# Recognizing a basic surface on the ribonuclease P protein

The protein component of ribonuclease P from Enterobacterales poses a problem of mixed chemistry. Its surface is crowded with arginine and lysine, yet among these flexible, positively charged side chains lie phenylalanines, leucines and exposed backbone. A binder must accommodate the charges and cover the nonpolar surface without stranding polar groups away from water.

Target sequence: MSQFGLSRELRLLTTRHFKFVFEYPKRVSTRYITILSRFNKRNHPRIGLTVSKKNIKYAHERNRVKRLIRDSFRKNQYQLAEMDFIVIAKIGVSKVDNNELTGILERLWHHHYRLHQKY

Starting helical minibinder, 91 residues: DEIDDLIEIAKKYIKKYPEQEEFVEILEKIIDILEKIKEKGKMSKSQKDELEKELDKLDKFLEKHPDIDEDIYESDYDFIYPLLIFAFMYQ

Predicted complex (target, then binder):
């Protein structure tokens, strides 16, 4: 398994997984990142990414943004509520350096911690 | 333009793993469906269902081929999530 990968169990993998979140999403938005989320019936969170060429022109920038999102999710996974997450990278995010983007992501994940959620 | 990008990425992976007959067949079917959607400028319900069926086949294939799965997921040209978003959101 690569040093940057997530196990398939932690990923949204099918059209049905994405439909589940889109049906009734909780939405938290910043200037550069939107997170859509929905409580799942599993005992762990899952993540799907949307990092499009339309919003981020250059491939190396898309890879950087994807890596930062995946790393931040992996670091926070045990504290996150049992939700399926779709993380949307918005136009302009490529101009945000690693430290600032990591900070944005950490604040967004902290919002979704199990301790901060009500059933 | 976004359909063209997805087709190009699928063709890249066919060339990268030409020996994986099941993978190639799935990707060729996805390309055929996308080309027909592009020609019509819209996606019919049957085309959406057909695309979702091929995406399910792709998921099962990647589950059995973790090195290919990782290559796609980590790639500059990760098309799985854009293709899933396209299939779900296109109207």
């Amino acid at each position: 398994m690569s040093q940057f990968g997530l196990s398939r169990e932690l990923r949204l993998l099918t059209t049905r997984h994405f439909k589940f979140v889109f049906e009734y999403p909780k939405r938290v938005s910043t200037r550069y990142i939107t997170i859509l989320s929905r409580f799942n019936k599993r005992n762990h969170p899952r993540i799907g990414l949307t990092v499009s060429k339309k919003n981020i022109k250059y491939a190396h920038e898309r890879n950087r943004v994807k890596r930062l999102i995946r790393d931040s999710f992996r670091k926070n996974q045990y504290q996150l509520a049992e939700m399926d997450f779709i993380v949307i990278a918005k136009i302009g995010v490529s101009k945000v350096d690693n430290n600032e983007l990591t900070g944005i992501l950490e604040r967004l994940w902290h919002h979704h911690y199990r301790l901060h959620q009500k059933y | 333009d976004e359909i063209d990008d997805l087709i190009e990425i699928a063709k890249k992976y066919i060339k990268k793993y030409p020996e994986q007959e099941e993978f190639v067949e799935i990707l060729e079917k996805i390309i055929d469906i996308l080309e027909k959607i592009k020609e019509k400028g819209k996606m019919s319900k049957s085309q959406k269902d057909e695309l979702e069926k091929e995406l399910d086949k792709l998921d099962k294939f990647l589950e059995k081929h973790p090195d290919i799965d990782e290559d796609i997921y980590e790639s500059d040209y990760d098309f799985i999530y854009p293709l899933l978003i396209f299939a779900f959101m296109y109207q």

All structures here are computed, and every outcome reflects a predicted interface score rather than a measured affinity. Each candidate is made from and compared with the parent, the best design so far.

## 1. L62I

Binder L62, in helix 3, only grazes target R8. With isoleucine there, the candidate is a poorer predicted binder, and no reliable pose emerges. So marginal a contact explains little, though branching close to the backbone may suit the helix less well.

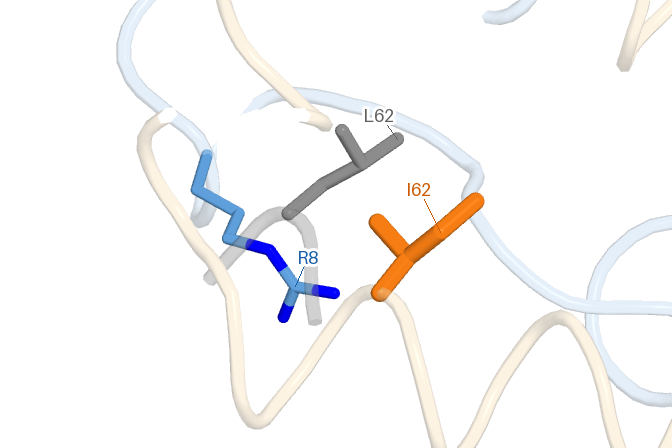
Binder L62I beside target R8, with the old side chain gray, the new one orange and target residues blue. Here and below, any dashes link polar atoms that lie close in one sampled model; some don't hold up in repeat predictions, and the text doesn't count them.

## 2. D56I+D76A

In helix 3 of the binder, D56 forms a salt bridge with target R16, while loop residue D76 rests on target A59 and hydrogen-bonds to N63. The candidate scores below the parent, and its placement is uncertain. Removing carboxylates that face a basic surface may be costly, but the two effects cannot be separated.

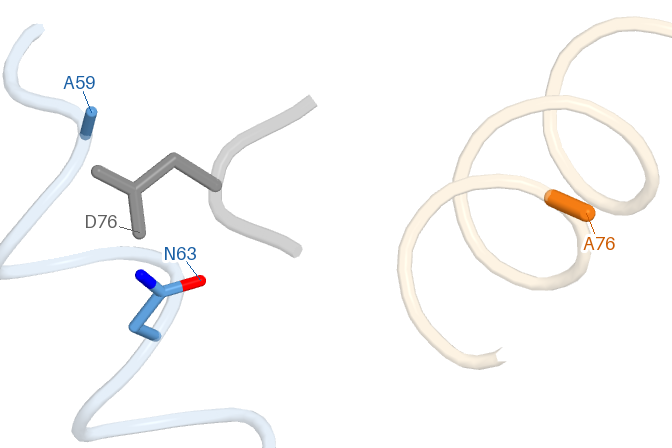
D76A near target A59 and N63, with the variant laid onto the parent's pose.

## 3. E52Q

Binder E52, in helix 3, lies against target T15 and pairs with K19. Predicted affinity is essentially unchanged, and the parent stays. Q52 trades those contacts for a hydrogen bond to T15, while binder D78 gains a salt bridge with target R62. The K19 pairing appears replaceable.

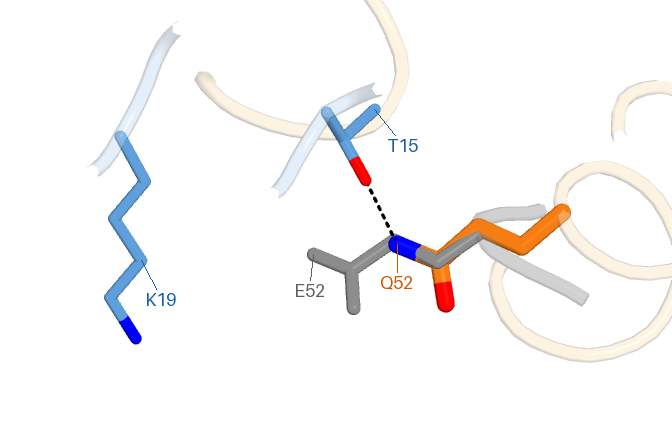
E52Q with target T15 and K19.

## 4. D78N

The binder's loop residue D78 makes only glancing contact with target K66. The amide version is a poorer predicted binder, with no dependable pose. Since asparagine keeps the shape but drops the charge, longer-range attraction to the basic surface may matter here.

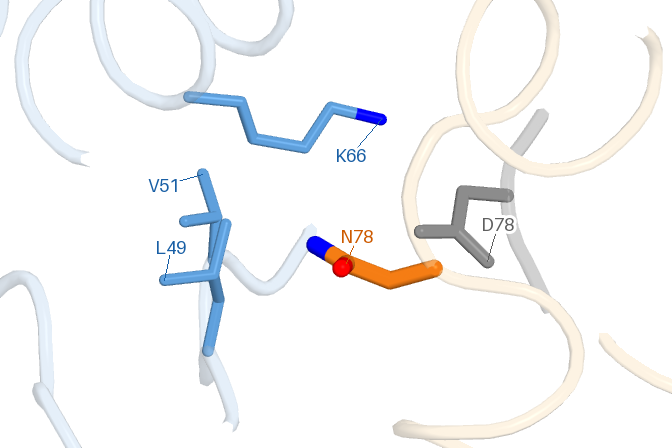
D78N near target L49, V51 and K66, with the variant laid onto the parent's pose.

## 5. E74D+D78P

From binder helix 4, E74 touches target F4, hydrogen-bonds to the G5 backbone and pairs with R70; D78 skims target K66. Predicted affinity is far lower, and the model cannot settle on a pose. Shorter reach at 74 could be responsible, as could lost charge and a constrained loop at 78.

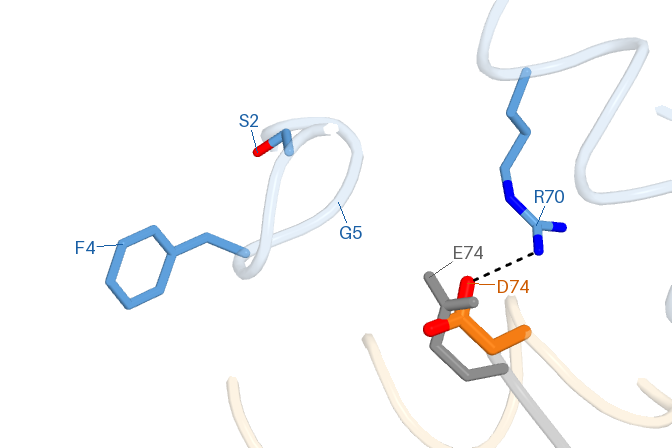
E74D with target S2, F4, G5 and R70.

## 6. D56W

A bulky indole replaces binder D56, the salt-bridge partner of target R16. This candidate scores below the parent and lacks a trustworthy pose. As with isoleucine earlier, a nonpolar group may be a poor substitute at this charged spot.

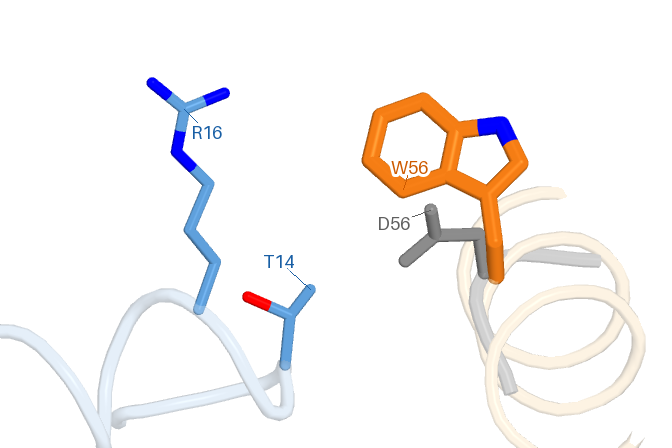
D56W near target T14 and R16.

## 7. I80K+I85T

Both positions lie in binder helix 5, where I80 has no persistent partner and I85 sits against target F18 and F22. The result is a far better predicted binder and becomes the parent.

K80 hydrogen-bonds to the backbone of target L13, and T85 both touches and hydrogen-bonds to target T50. Elsewhere, binder D59 gains a bond to the target's T15 backbone, and D56 gives up its salt bridge. Satisfying specific polar groups plausibly outweighs adding a positive charge to a basic site, though neither mutation can be credited alone.

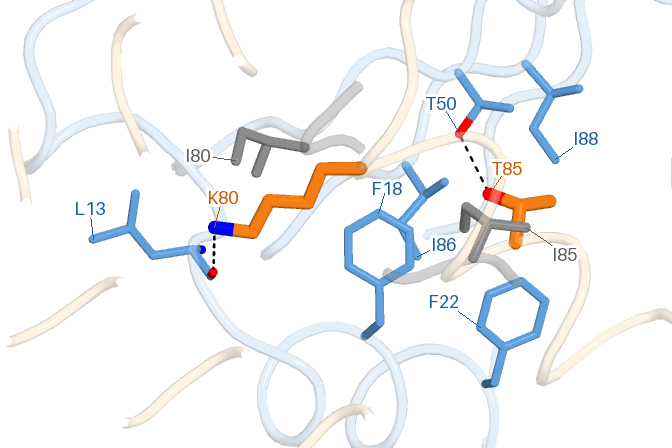
I80K+I85T among target L13, F18, F22, T50, I86 and I88.

## 8. Y73W+F88Y

Binder Y73, in helix 4, leans on target R11, and F88, in helix 5, covers target T15, F18, K19 and F22. Enlarging both rings makes predicted affinity much lower. W73 touches R11 and R70, but Y88 keeps only K19 and F22. The added hydroxyl may displace that ring, although the tryptophan could also be at fault.

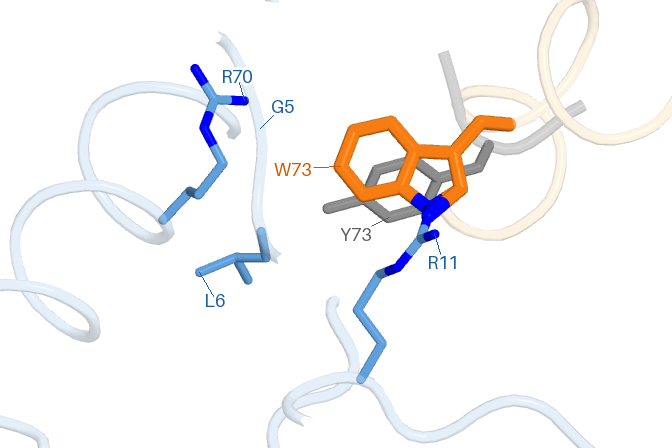
Y73W with target G5, L6, R11 and R70.

## 9. Y81F

Binder Y81, in helix 5, lies on target F18, G48 and L49 and hydrogen-bonds to the L12 backbone. Without its hydroxyl, the candidate scores below the parent. F81 preserves the ring contacts but cannot make the bond, which suggests that the hydroxyl helps anchor the helix.

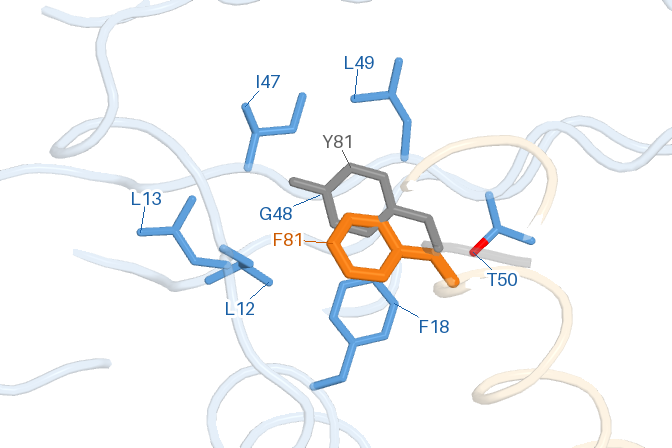
Y81F among target L12, L13, F18 and I47 to T50.

## 10. D56E+L84K

Binder D56 now only brushes target T15, while L84, in helix 5, nestles against T15 and F18. The pair yields a much poorer predicted binder. E56 touches T15, and K84 contacts target T14, T15 and F18 and bonds to the L13 backbone, which binder K80 releases. The lysines may compete, and a charge beside F18 may be costly, but D56E could contribute too.

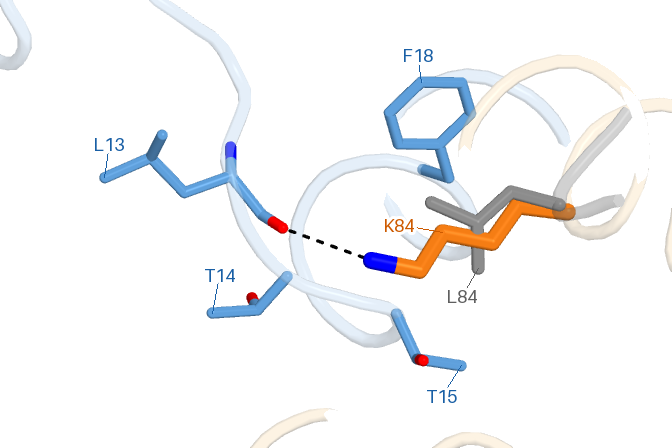
L84K with target L13, T14, T15 and F18.

## 11. P82Q

Binder P82, early in helix 5, rests on target S52. Predicted affinity is lower with glutamine. Q82 still touches S52, while distant contacts rearrange, including loss of the salt bridge from binder E8 to target K53. Proline's rigidity may help position the helix.

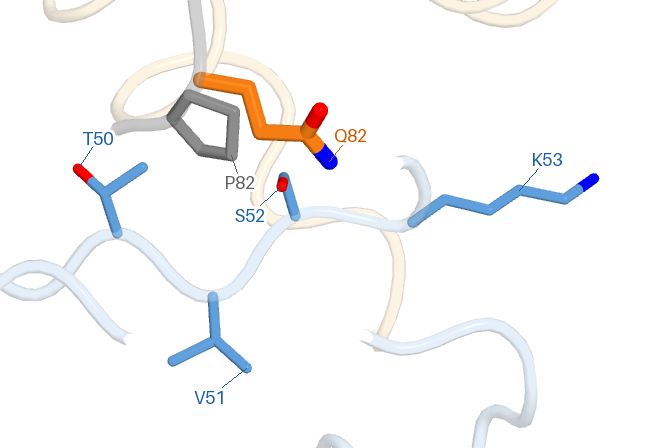
P82Q beside target T50, V51, S52 and K53.

## 12. D69E

In binder helix 4, D69 pairs with target R8. The longer acid scores about level with the parent and is not retained. E69 keeps the salt bridge, probably because a flexible arginine can meet either length.

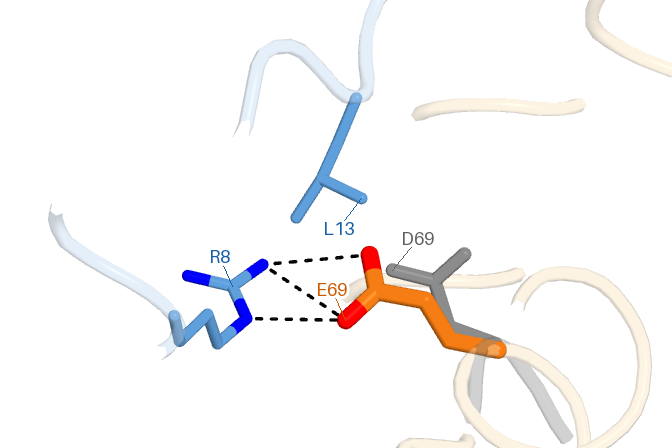
D69E with target R8 and L13.

## 13. D59N+K80P

Binder D59, in helix 3, fits against target T14 and T15, hydrogen-bonding to both the backbone and side chain of T15; K80 bonds to the target's L13 backbone. The candidate scores far below the parent. The pose shifts, N59 bonds to target R8 instead, and P80 has no lasting partner. Either lost anchor might explain the decline.

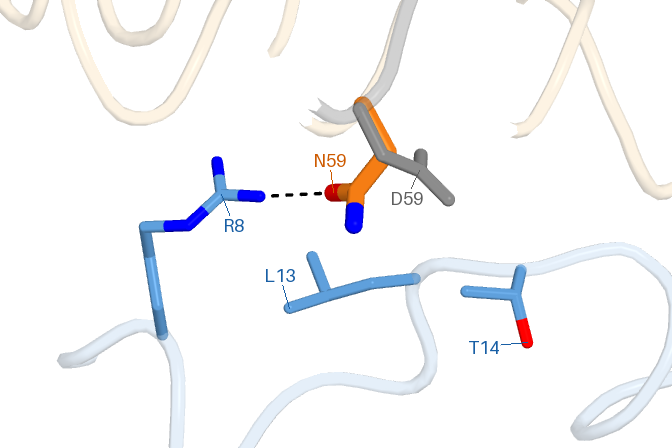
D59N near target R8, L13 and T14, with the old binder laid onto the new pose.

## 14. D59E

This mutation lengthens binder D59, with its hold on target T14 and T15, by one methylene. Predicted affinity is far lower. E59 still touches T14 but loses the hydrogen bonds to T15. Charge is unchanged, so geometry is the likely cause: unlike an arginine side chain, backbone can hardly move to meet a longer partner.

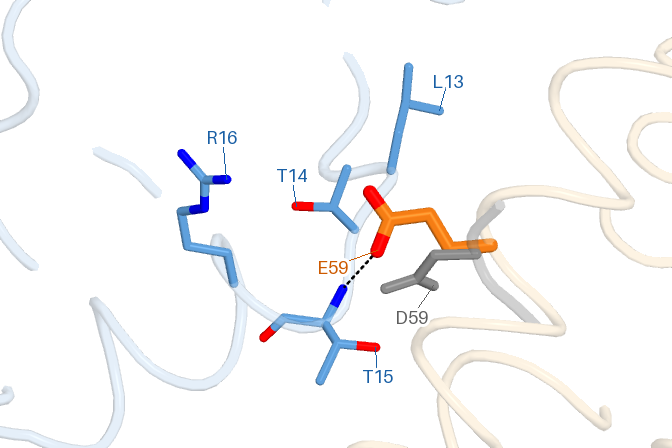
D59E beside target L13, T14, T15 and R16.

## 15. I9E

Binder I9, in helix 1, has no regular contact with the target. With glutamate, the candidate scores above the parent and replaces it. E9 takes over the salt bridge to target K53 from binder E8, while binder D76 gains contacts with target R62 and K66. A better-placed acid probably helps, though the distant adjustments may share the credit.

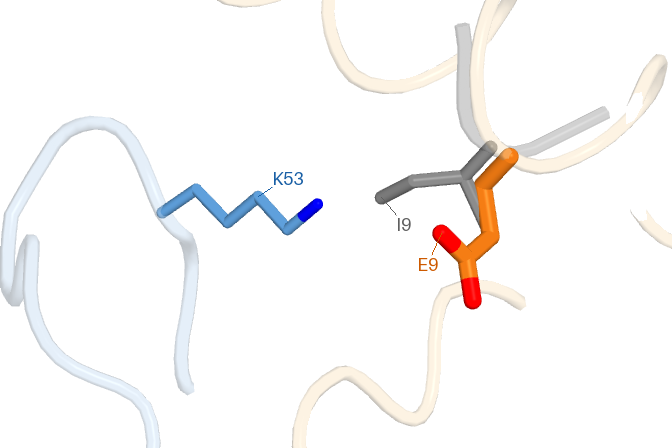
I9E with target K53.

## 16. E70D+Y77L

Binder E70, in helix 4, pairs with target R8 and R11, and loop residue Y77 lies over target S52 and K53. Together the mutations give a much poorer predicted binder. D70 keeps the salt bridges, and L77 keeps its neighbors and adds target R62. However, binder E9 loses K53 and Y73 loses target G5 and L6, so the cost may be indirect.

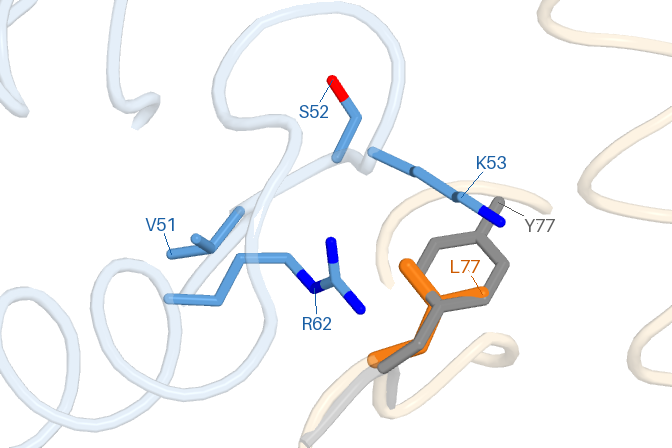
Y77L among target V51, S52, K53 and R62.

## 17. E70I+D76P

Binder E70 bridges to target R8 and R11, while D76 touches target A59, pairs with R62 and makes backbone hydrogen bonds with R62 and K66. Predicted affinity is lower. Neither new residue keeps a stable contact, and the binder shifts, consistent with these acids helping to set its position.

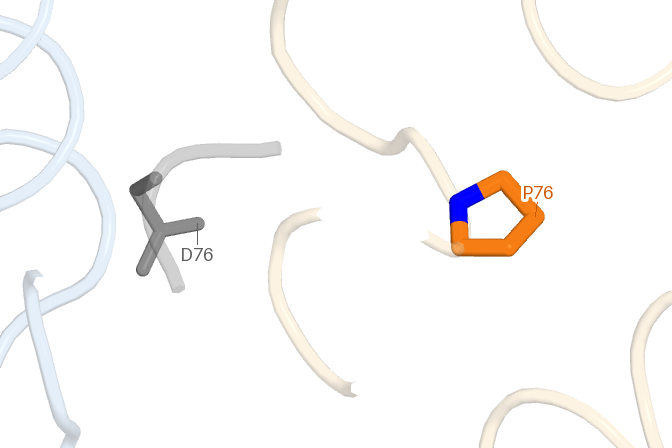
D76P, with the old binder laid onto the new pose and no target residue close enough to draw.

## 18. E74D+P82D

In this parent, binder E74 only skims target M1 and S2, and P82 sits on target T50 and S52. The candidate scores far below the parent. D74 remains peripheral, whereas D82 keeps S52 but loses T50. Both earlier replacements at these positions also accompanied declines, so either mutation may contribute.

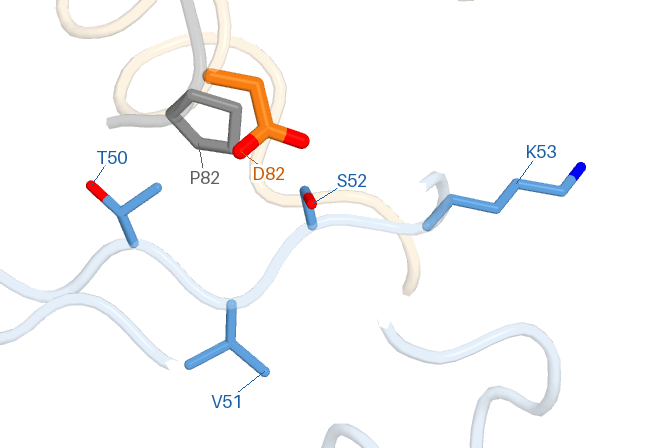
P82D beside target T50, V51, S52 and K53.

## 19. Y81F

The hydroxyl is removed again, now from a parent whose Y81 bonds to the target's L12 backbone and touches F18, G48, L49 and T50. The candidate is a poorer predicted binder. F81 loses the bond and the T50 contact, and the same result in two backgrounds strengthens the case for the hydroxyl.

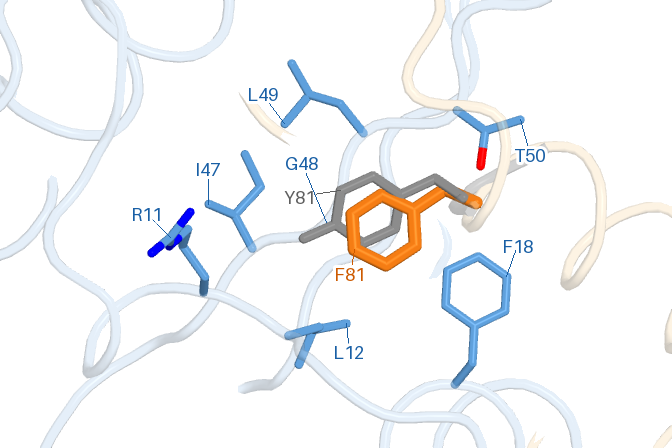
Y81F among target R11, L12, F18 and I47 to T50.

## What the target asks of a binder

The best design is candidate 15, carrying I9E+I80K+I85T. It is a far better predicted binder than the starting design, and its interface is modelled with confidence.

Final sequence: DEIDDLIEEAKKYIKKYPEQEEFVEILEKIIDILEKIKEKGKMSKSQKDELEKELDKLDKFLEKHPDIDEDIYESDYDFKYPLLTFAFMYQ

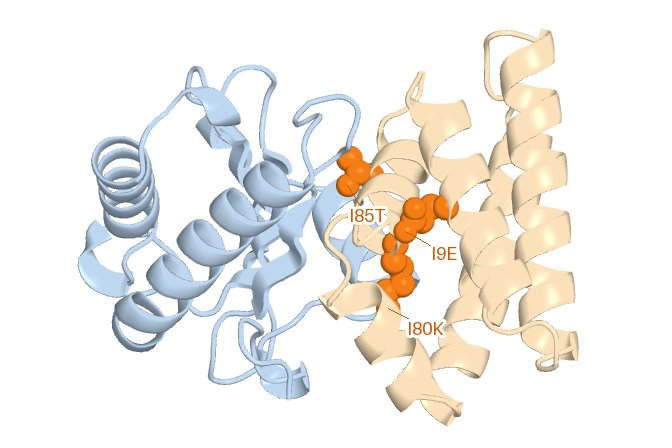
The final complex, with the target pale blue, the binder pale orange and side chains that differ from the start as orange spheres.

The predictions favor a helix 5 that combines nonpolar cover with precise hydrogen bonds. Binder Y81, L84 and F88 gather around target F18, with the tyrosine hydroxyl reaching the L12 backbone. K80 and T85, introduced together, supply polar partners for the target's L13 backbone and T50, and proline is preferred at 82.

Around this core, the predictions favor acids: a short aspartate at binder position 59 for target T15, glutamate at 9 for K53, and carboxylates at 69, 70 and 76 for R8, R11 and R62. Binder positions 52 and 69 tolerate the conservative changes tried.

The clearest things to avoid are lengthening D59, removing the Y81 hydroxyl, neutralizing D78 and placing a bulky nonpolar group at 56. Paired mutations also caution against a charge at 84 or larger rings at 73 and 88. On this basic surface, the placement of a polar group appears to matter as much as its charge.